Scientist: The target is an OsmC/Ohr family protein from Bacillales: MQHKFSMNLSWSQGRNGTGNLSATHLKTHVSIPREMNGPGIGTNPDEMLLGASATCYLITFAALLENSKIPVVTLSMEAEGFVDVTDGVFTYEKIIHKPNVKVAHLTEREERRINRLAHKAEQTCMISKALKGNVQIECHLQIEHTTDGQPSTSTI

The starting minibinder is: QNYYAEAGGDPALFRAVVDAVPAEADSYDFSRDITSAMGIEFFNFVVEDAAEERGGTVTEAQKRAALEIFREFLRNR

Backbone model:
């Protein structure tokens, strides 16, 4: 079975112009970002691709964590996208997903389980799979526990 | 049971893992999700987690064999 998503766009003027993007739930202005010497009005393709990637990853990770019965207190995420410009050619090179999981009590075993699920979320996420071989995607998981009120940073 | 003979890896560890999977898997509804990418990856997590708990690892062939054993288990319940 195939599902169709649709979007309408319009654009006024040239490189320093602006456009409108309209889908069922997504409506915004678009323009070239200031980082690329554009007007910086609304959003841009760099943020939208990053947002799609990050959103897909976080949804997948949340589902896997729920299925594993890990008692997550909070789940949040930062994400970074890296665009190279070489000889006037723009290349979206890398996305870093930076999920942050807080749990009430963390053991070494639970830390390994959360870390394994974080990697499986990357392997399962539809957008990460669509980008594979073209954009490098990394996952930099941070695990905090709230016992004694001190966050814990786990590097694996 | 041909799956055990062809999977490679540590057979004693693999048998112990396969014997443990049905009890762990009963806490999740795999009936429709075992064919989805997320359901399969979560099943693989369950198998990997059981192996790690027993001080070892499983091969990719062993995980595929475990999935087929579990699918047969569900059909025969």
């Amino acid at each position: 079975m195939q599902h169709k998503f649709s979007m309408n766009l319009s654009w006024s003027q040239g490189r320093n112009g602006t456009g409108n993007l309209s889908a069922t739930h997504l409506k915004t202005h678009v323009s070239i970002p200031r980082e690329m010497n554009g007007p910086g009005i609304g959003t841009n393709p760099d943020e939208m691709l990053l947002g799609a990637s990050a959103t897909c990853y976080l949804i997948t990770f949340a589902a896997l964590l729920e299925n594993s019965k890990i008692p997550v207190v909070t789940l949040s995420m930062e994400a970074e996208g890296f665009v190279d410009v070489t000889d006037g050619v723009f290349t979206y090179e890398k996305i870093i997903h930076k999920p942050n999981v807080k749990v009430a009590h963390l053991t070494e075993r639970e830390e390994r389980r959360i870390n394994r699920l974080a990697h499986k979320a990357e392997q399962t996420c539809m957008i990460s799979k669509a980008l594979k071989g073209n954009v490098q995607i990394e996952c930099h998981l941070q695990i905090e526990h709230t016992t004694d009120g001190q966050p814990s940073t786990s590097t694996i | 049971q041909n799956y055990y003979a062809e999977a490679g890896g540590d057979p004693a560890l693999f048998r112990a893992v396969v014997d443990a999977v049905p009890a762990e898997a009963d806490s999740y509804d795999f009936s429709r999700d075992i064919t989805s990418a997320m359901g399969i990856e979560f099943f693989n997590f369950v198998v990997e987690d059981a192996a790690e708990e027993r001080g070892g690892t499983v091969t990719e062939a062993q995980k595929r064999a475990a999935l087929e054993i579990f699918r047969e288990f569900l059909r025969n319940r």

Every structure and outcome here is a computed prediction, not a laboratory measurement.

What does A37E/E48W/D49Y do to the binder?

Colleague: Predicted affinity falls, so the start remains the baseline. On binder helix 2, Ala37 only grazes the target, but Glu48 forms a salt bridge with target Lys120, and Asp49 with Arg109, Arg113 and Arg116. The mutant cannot be placed reliably, plausibly because aromatic rings cannot replace acids against this positive patch.

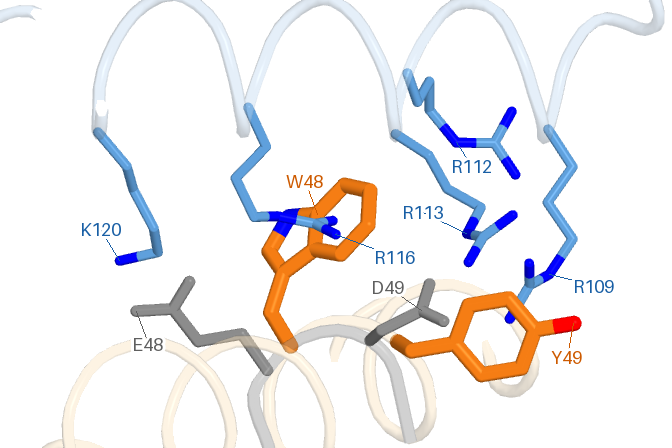
D49Y/E48W overlaid on the baseline pose near target Arg109, Arg113, Arg116 and Lys120, with old side chains gray, new ones orange and target residues blue. The close-ups each come from a single predicted structure, whose polar contacts are dashed; the text follows the consensus of the predictions, so the two can differ.

Scientist: What about D29N/D33P/M38N?

Colleague: It is a poorer predicted binder, with an uncertain pose. The binder's loop residues Asp29 and Asp33 have no steady contacts, while Met38 on helix 2 rests against target Ala63 and Thr124. A shorter, polar asparagine may lose that packing, though its effect is not isolated.

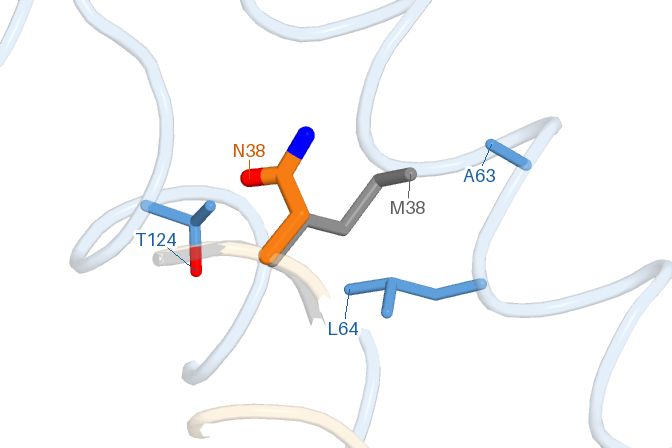
M38N overlaid on the baseline pose near target Ala63, Leu64 and Thr124.

Scientist: And E41W/F42N/F45Q?

Colleague: Predicted binding is weaker, and no reliable pose emerges. On binder helix 2, Glu41 pairs with target Lys120, Phe42 covers target Leu64, Asn67 and Ser68, and Phe45 lies against target Arg113, Arg116, Leu117 and Lys120. The changes remove a charge and probably sacrifice hydrophobic packing.

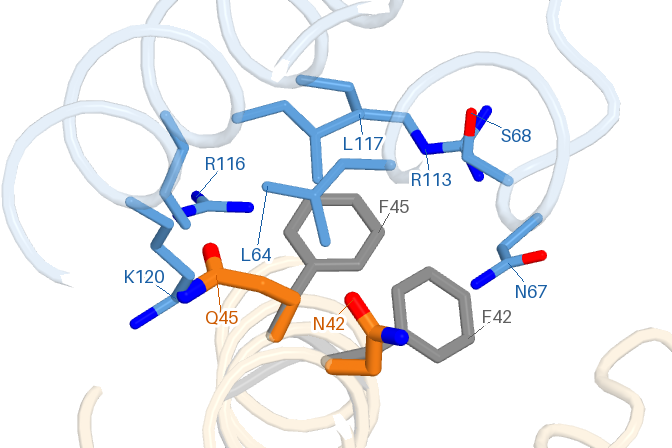
F45Q/F42N overlaid on the baseline pose near target Leu64, Asn67, Leu117 and Lys120.

Scientist: How does Y28W/N44Y fare?

Colleague: Predicted affinity is about the same, so neither change is kept. In the binder's loop, Tyr28 touches target Asn67, and the larger tryptophan also reaches Ser68. Binder position 44 only brushes target Lys120 either way, while binder Glu41 gains contact with target Thr124. The extra contact brings no evident benefit.

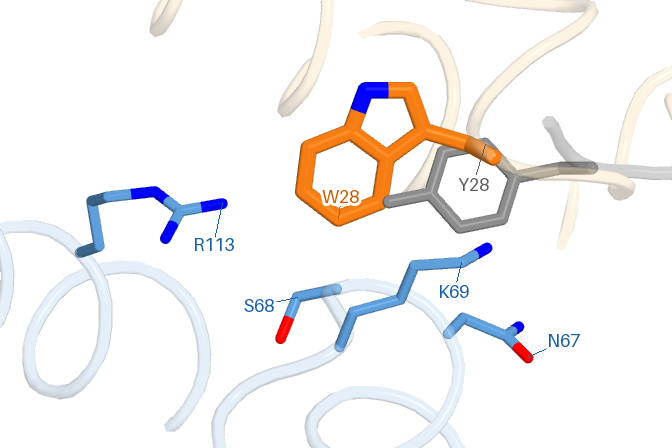
Y28W near target Asn67, Ser68, Lys69 and Arg113.

Scientist: What happens with S27D/D29N?

Colleague: Predicted binding is essentially unchanged, and the baseline stays. On binder helix 1, Ser27 grazes target Lys69, whereas Asp27 makes a backbone hydrogen bond to it. Binder position 29 has no steady contact before or after.

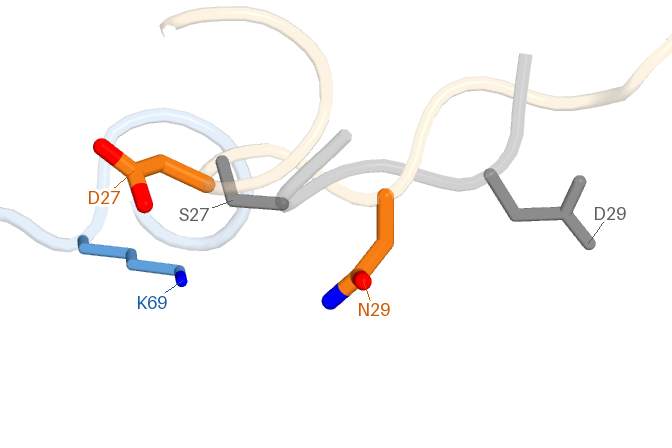
S27D/D29N near target Lys69.

Scientist: And F45D/E52R/E53I?

Colleague: This mutant is inferior by the score and has no dependable pose. Binder helix 2 loses the Phe45 ring, the Glu52 charge that pairs with target Arg112 and Arg116, and the Glu53 charge that pairs with target Arg109. The binder's new Arg52 may also repel those arginines.

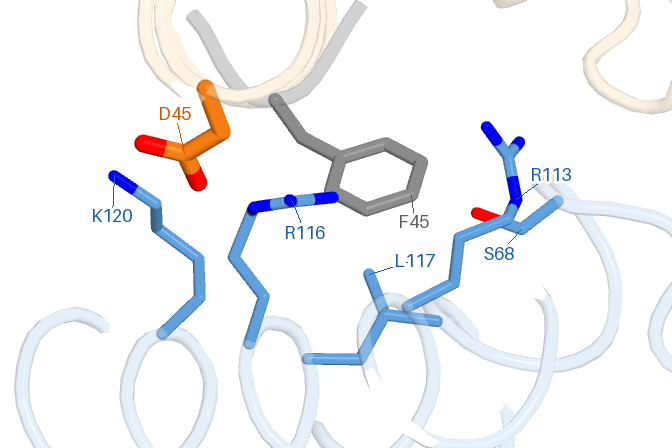
F45D near target Arg113, Arg116, Leu117 and Lys120.

Scientist: What does A16R/D29N do?

Colleague: Predicted affinity rises, making this the baseline. Unlike Asp29, binder Asn29 hydrogen-bonds to the backbone of target Glu66 and sits against Asn67, bonding backbone to backbone. Binder Asp26 gains a backbone hydrogen bond to target Lys69, while binder Tyr28 leaves target Asn67. A neutral amide may suit this spot, but D29N makes no such contacts alongside S27D. A16R on helix 1 may therefore contribute, despite having no steady contact itself.

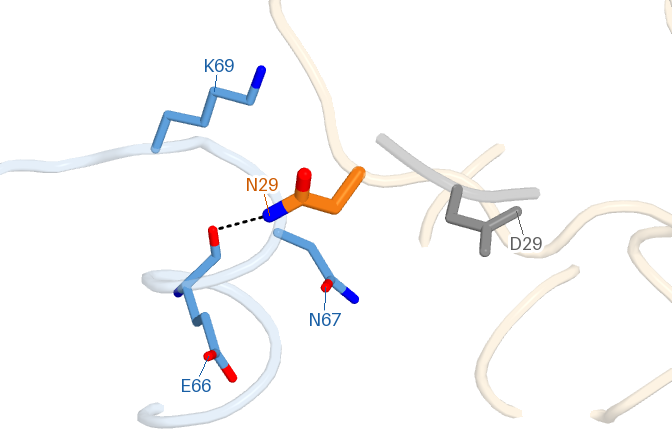
D29N near target Glu66, Asn67 and Lys69, with the old binder overlaid on the new pose.

Scientist: How about S27D/R32E/E41D?

Colleague: It is a better predicted binder and becomes the baseline. Binder Ser27 only skims the target, but Asp27 makes a backbone hydrogen bond to target Arg113, which binder Tyr28 now touches too. Binder Asp41 keeps the salt bridge to target Lys120 and hydrogen-bonds to Thr124, though binder Glu48 loses its bridge. Loop position 32 stays unengaged. Added negative charge may suit this basic surface, but no change earns sole credit.

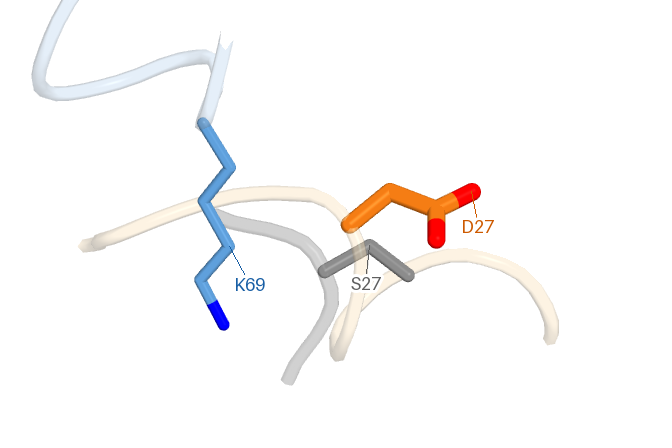
S27D near target Lys69.

Scientist: And E6Y/A23E/Y28W?

Colleague: Predicted affinity is far lower, with no trustworthy pose. Of these binder residues, only Tyr28 has steady contacts, with target Ser68 and Arg113. Tryptophan might fit differently, or the other changes might disturb the binder's fold.

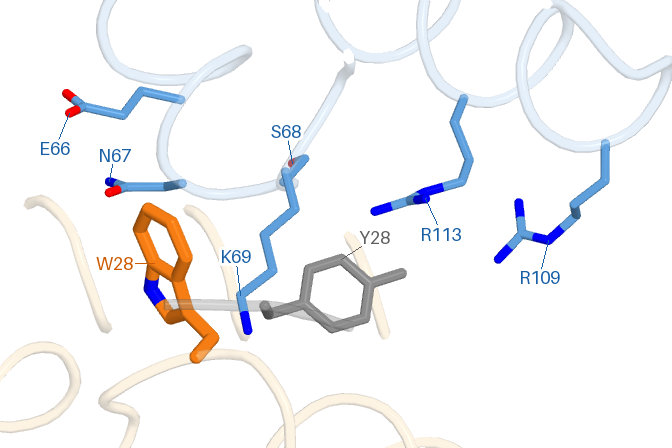
Y28W overlaid on the baseline pose near target Ser68, Arg109 and Arg113.

Scientist: What about E6Y/Y28W/I34V?

Colleague: Predicted binding is again much weaker, and placement is uncertain. Binder loop residues Glu6 and Ile34 have no steady target contacts to lose. Since this mutant shares both E6Y and Y28W with the previous one, blame cannot be pinned on the ring facing target Ser68 and Arg113.

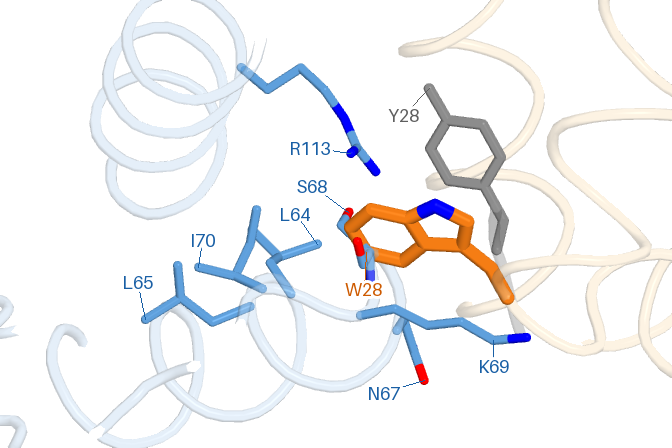
Y28W overlaid on the baseline pose near target Leu64, Ser68 and Arg113.

Scientist: What comes of N29D/M38W/D41E?

Colleague: Predicted affinity falls sharply, leaving the pose unresolved. The binder gives up the Asn29 amide beside target Glu66 and Asn67, lengthens the acid facing target Lys120 and Thr124, and adds bulk at position 38, which by now has no steady contact. Undoing earlier changes may hurt, but so may the tryptophan.

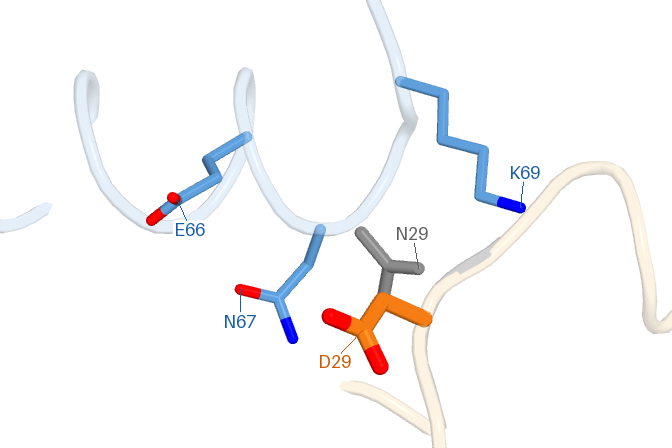
N29D near target Glu66, Asn67 and Lys69.

Scientist: And M38E/N44Y/F73W?

Colleague: By the score, it is inferior. Binder Glu38 gains contact with target Gln123, while positions 44 on helix 2 and 73 on helix 3 remain unengaged. Packing is lost between binder Tyr28 and target Arg113, and between binder Glu53 and target Arg109, which may outweigh the gain.

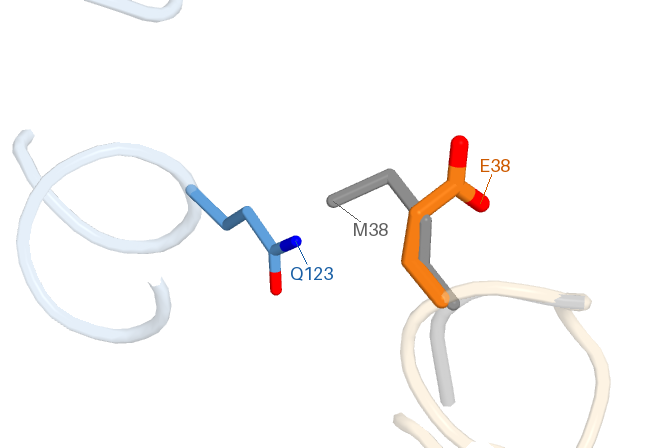
M38E near target Gln123, with the old binder overlaid on the new pose.

Scientist: How does D27L/Y28D/D49W fare?

Colleague: It is a far poorer predicted binder and cannot be positioned confidently. In the baseline, binder Asp27 and Tyr28 both engage target Arg113, and binder Asp49 pairs with target Arg109 and Arg116. Losing the loop's ring and those salt bridges is a likely cause.

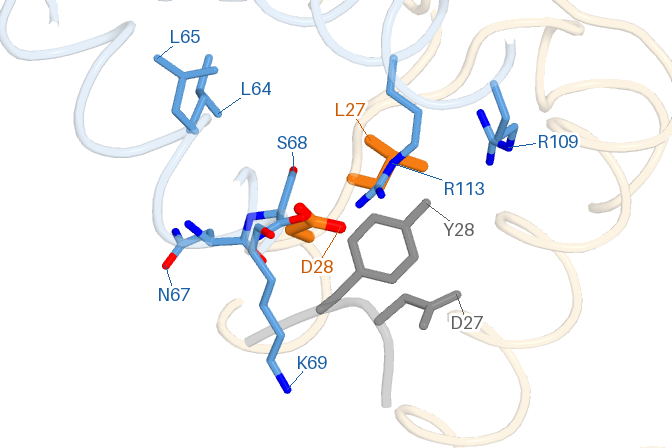
Y28D/D27L overlaid on the baseline pose near target Ser68, Lys69 and Arg113.

Scientist: What does A25V/Y28W do?

Colleague: Predicted affinity falls steeply, and the pose is unreliable. Binder Ala25 has no steady target contact, but a branched valine could strain helix 1 and shift the nearby loop. That cannot be separated from enlarging the ring against target Ser68 and Arg113.

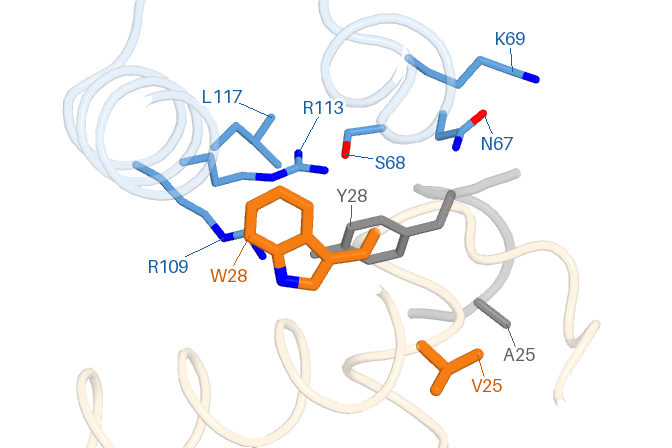
Y28W/A25V near target Ser68, Arg109, Arg113 and Leu117.

Scientist: And Y28F/T35E/M38D?

Colleague: Predicted binding is far weaker, with no settled placement. The binder's ring beside target Ser68 and Arg113 loses its hydroxyl, and acids replace binder Thr35 and Met38, neither in steady contact. The contacts do not explain so large a drop.

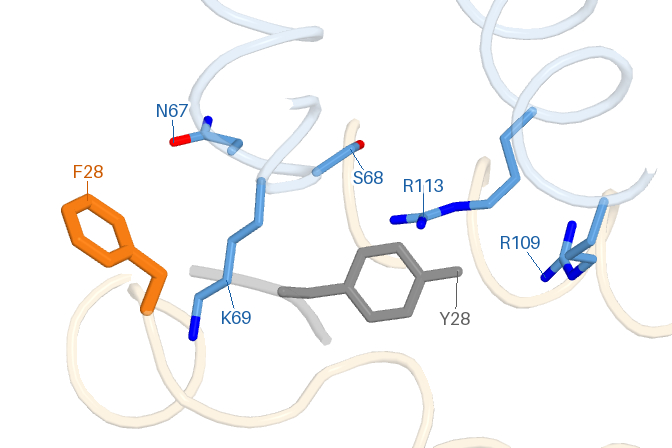
Y28F overlaid on the baseline pose near target Ser68 and Arg113.

Scientist: What about P22I/Y28W/D33P?

Colleague: Predicted affinity is far higher, and all three changes are kept. Binder Trp28 lies against target Ser68 and Arg113, as tyrosine does, while positions 22 on helix 1 and 33 in the loop stay unengaged. Binder Glu24 gains a salt bridge to target Arg109, and binder Asp49 switches from that arginine to Arg113. Other Y28W mutants are level or far inferior by the score, so removing one proline and adding another may reshape the backbone favorably. D33P also appears in an earlier inferior mutant, suggesting that the combination matters.

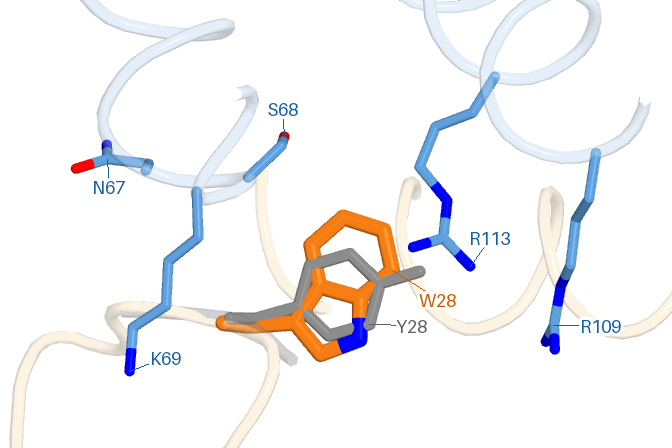
Y28W near target Ser68, Arg109 and Arg113.

Scientist: Which design is best overall?

Colleague: This one, a far better predicted binder than the start, with a confidently modelled interface. It carries A16R/P22I/S27D/Y28W/D29N/R32E/D33P/E41D: QNYYAEAGGDPALFRRVVDAVIAEADDWNFSEPITSAMGIDFFNFVVEDAAEERGGTVTEAQKRAALEIFREFLRNR

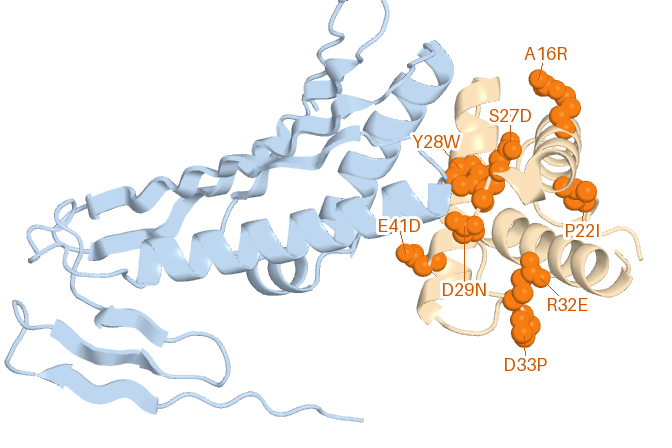
The final complex, with the target pale blue, the binder pale orange and side chains that differ from the start as orange spheres.

Scientist: What does this target want from a binder?

Colleague: The predictions favor aromatic packing flanked by acids. Binder Phe42 covers target Leu64 and Asn67, and binder Phe45 covers target Arg116, Leu117 and Lys120. Acids at binder positions 24, 41, 49, 52 and 53 meet the target's Arg109, Arg112, Arg113, Arg116 and Lys120. In the binder's loop, they favor Asn29 against the backbone of target Glu66 and Asn67, and an aromatic residue at 28 against target Ser68 and Arg113, with tryptophan coming out ahead only alongside P22I/D33P.

They disfavor mutants that make the binder's Phe42 or Phe45 polar, put an aromatic at 49, or strip acids from the end of helix 2. Every mutant combines changes, so each single-position preference remains an inference.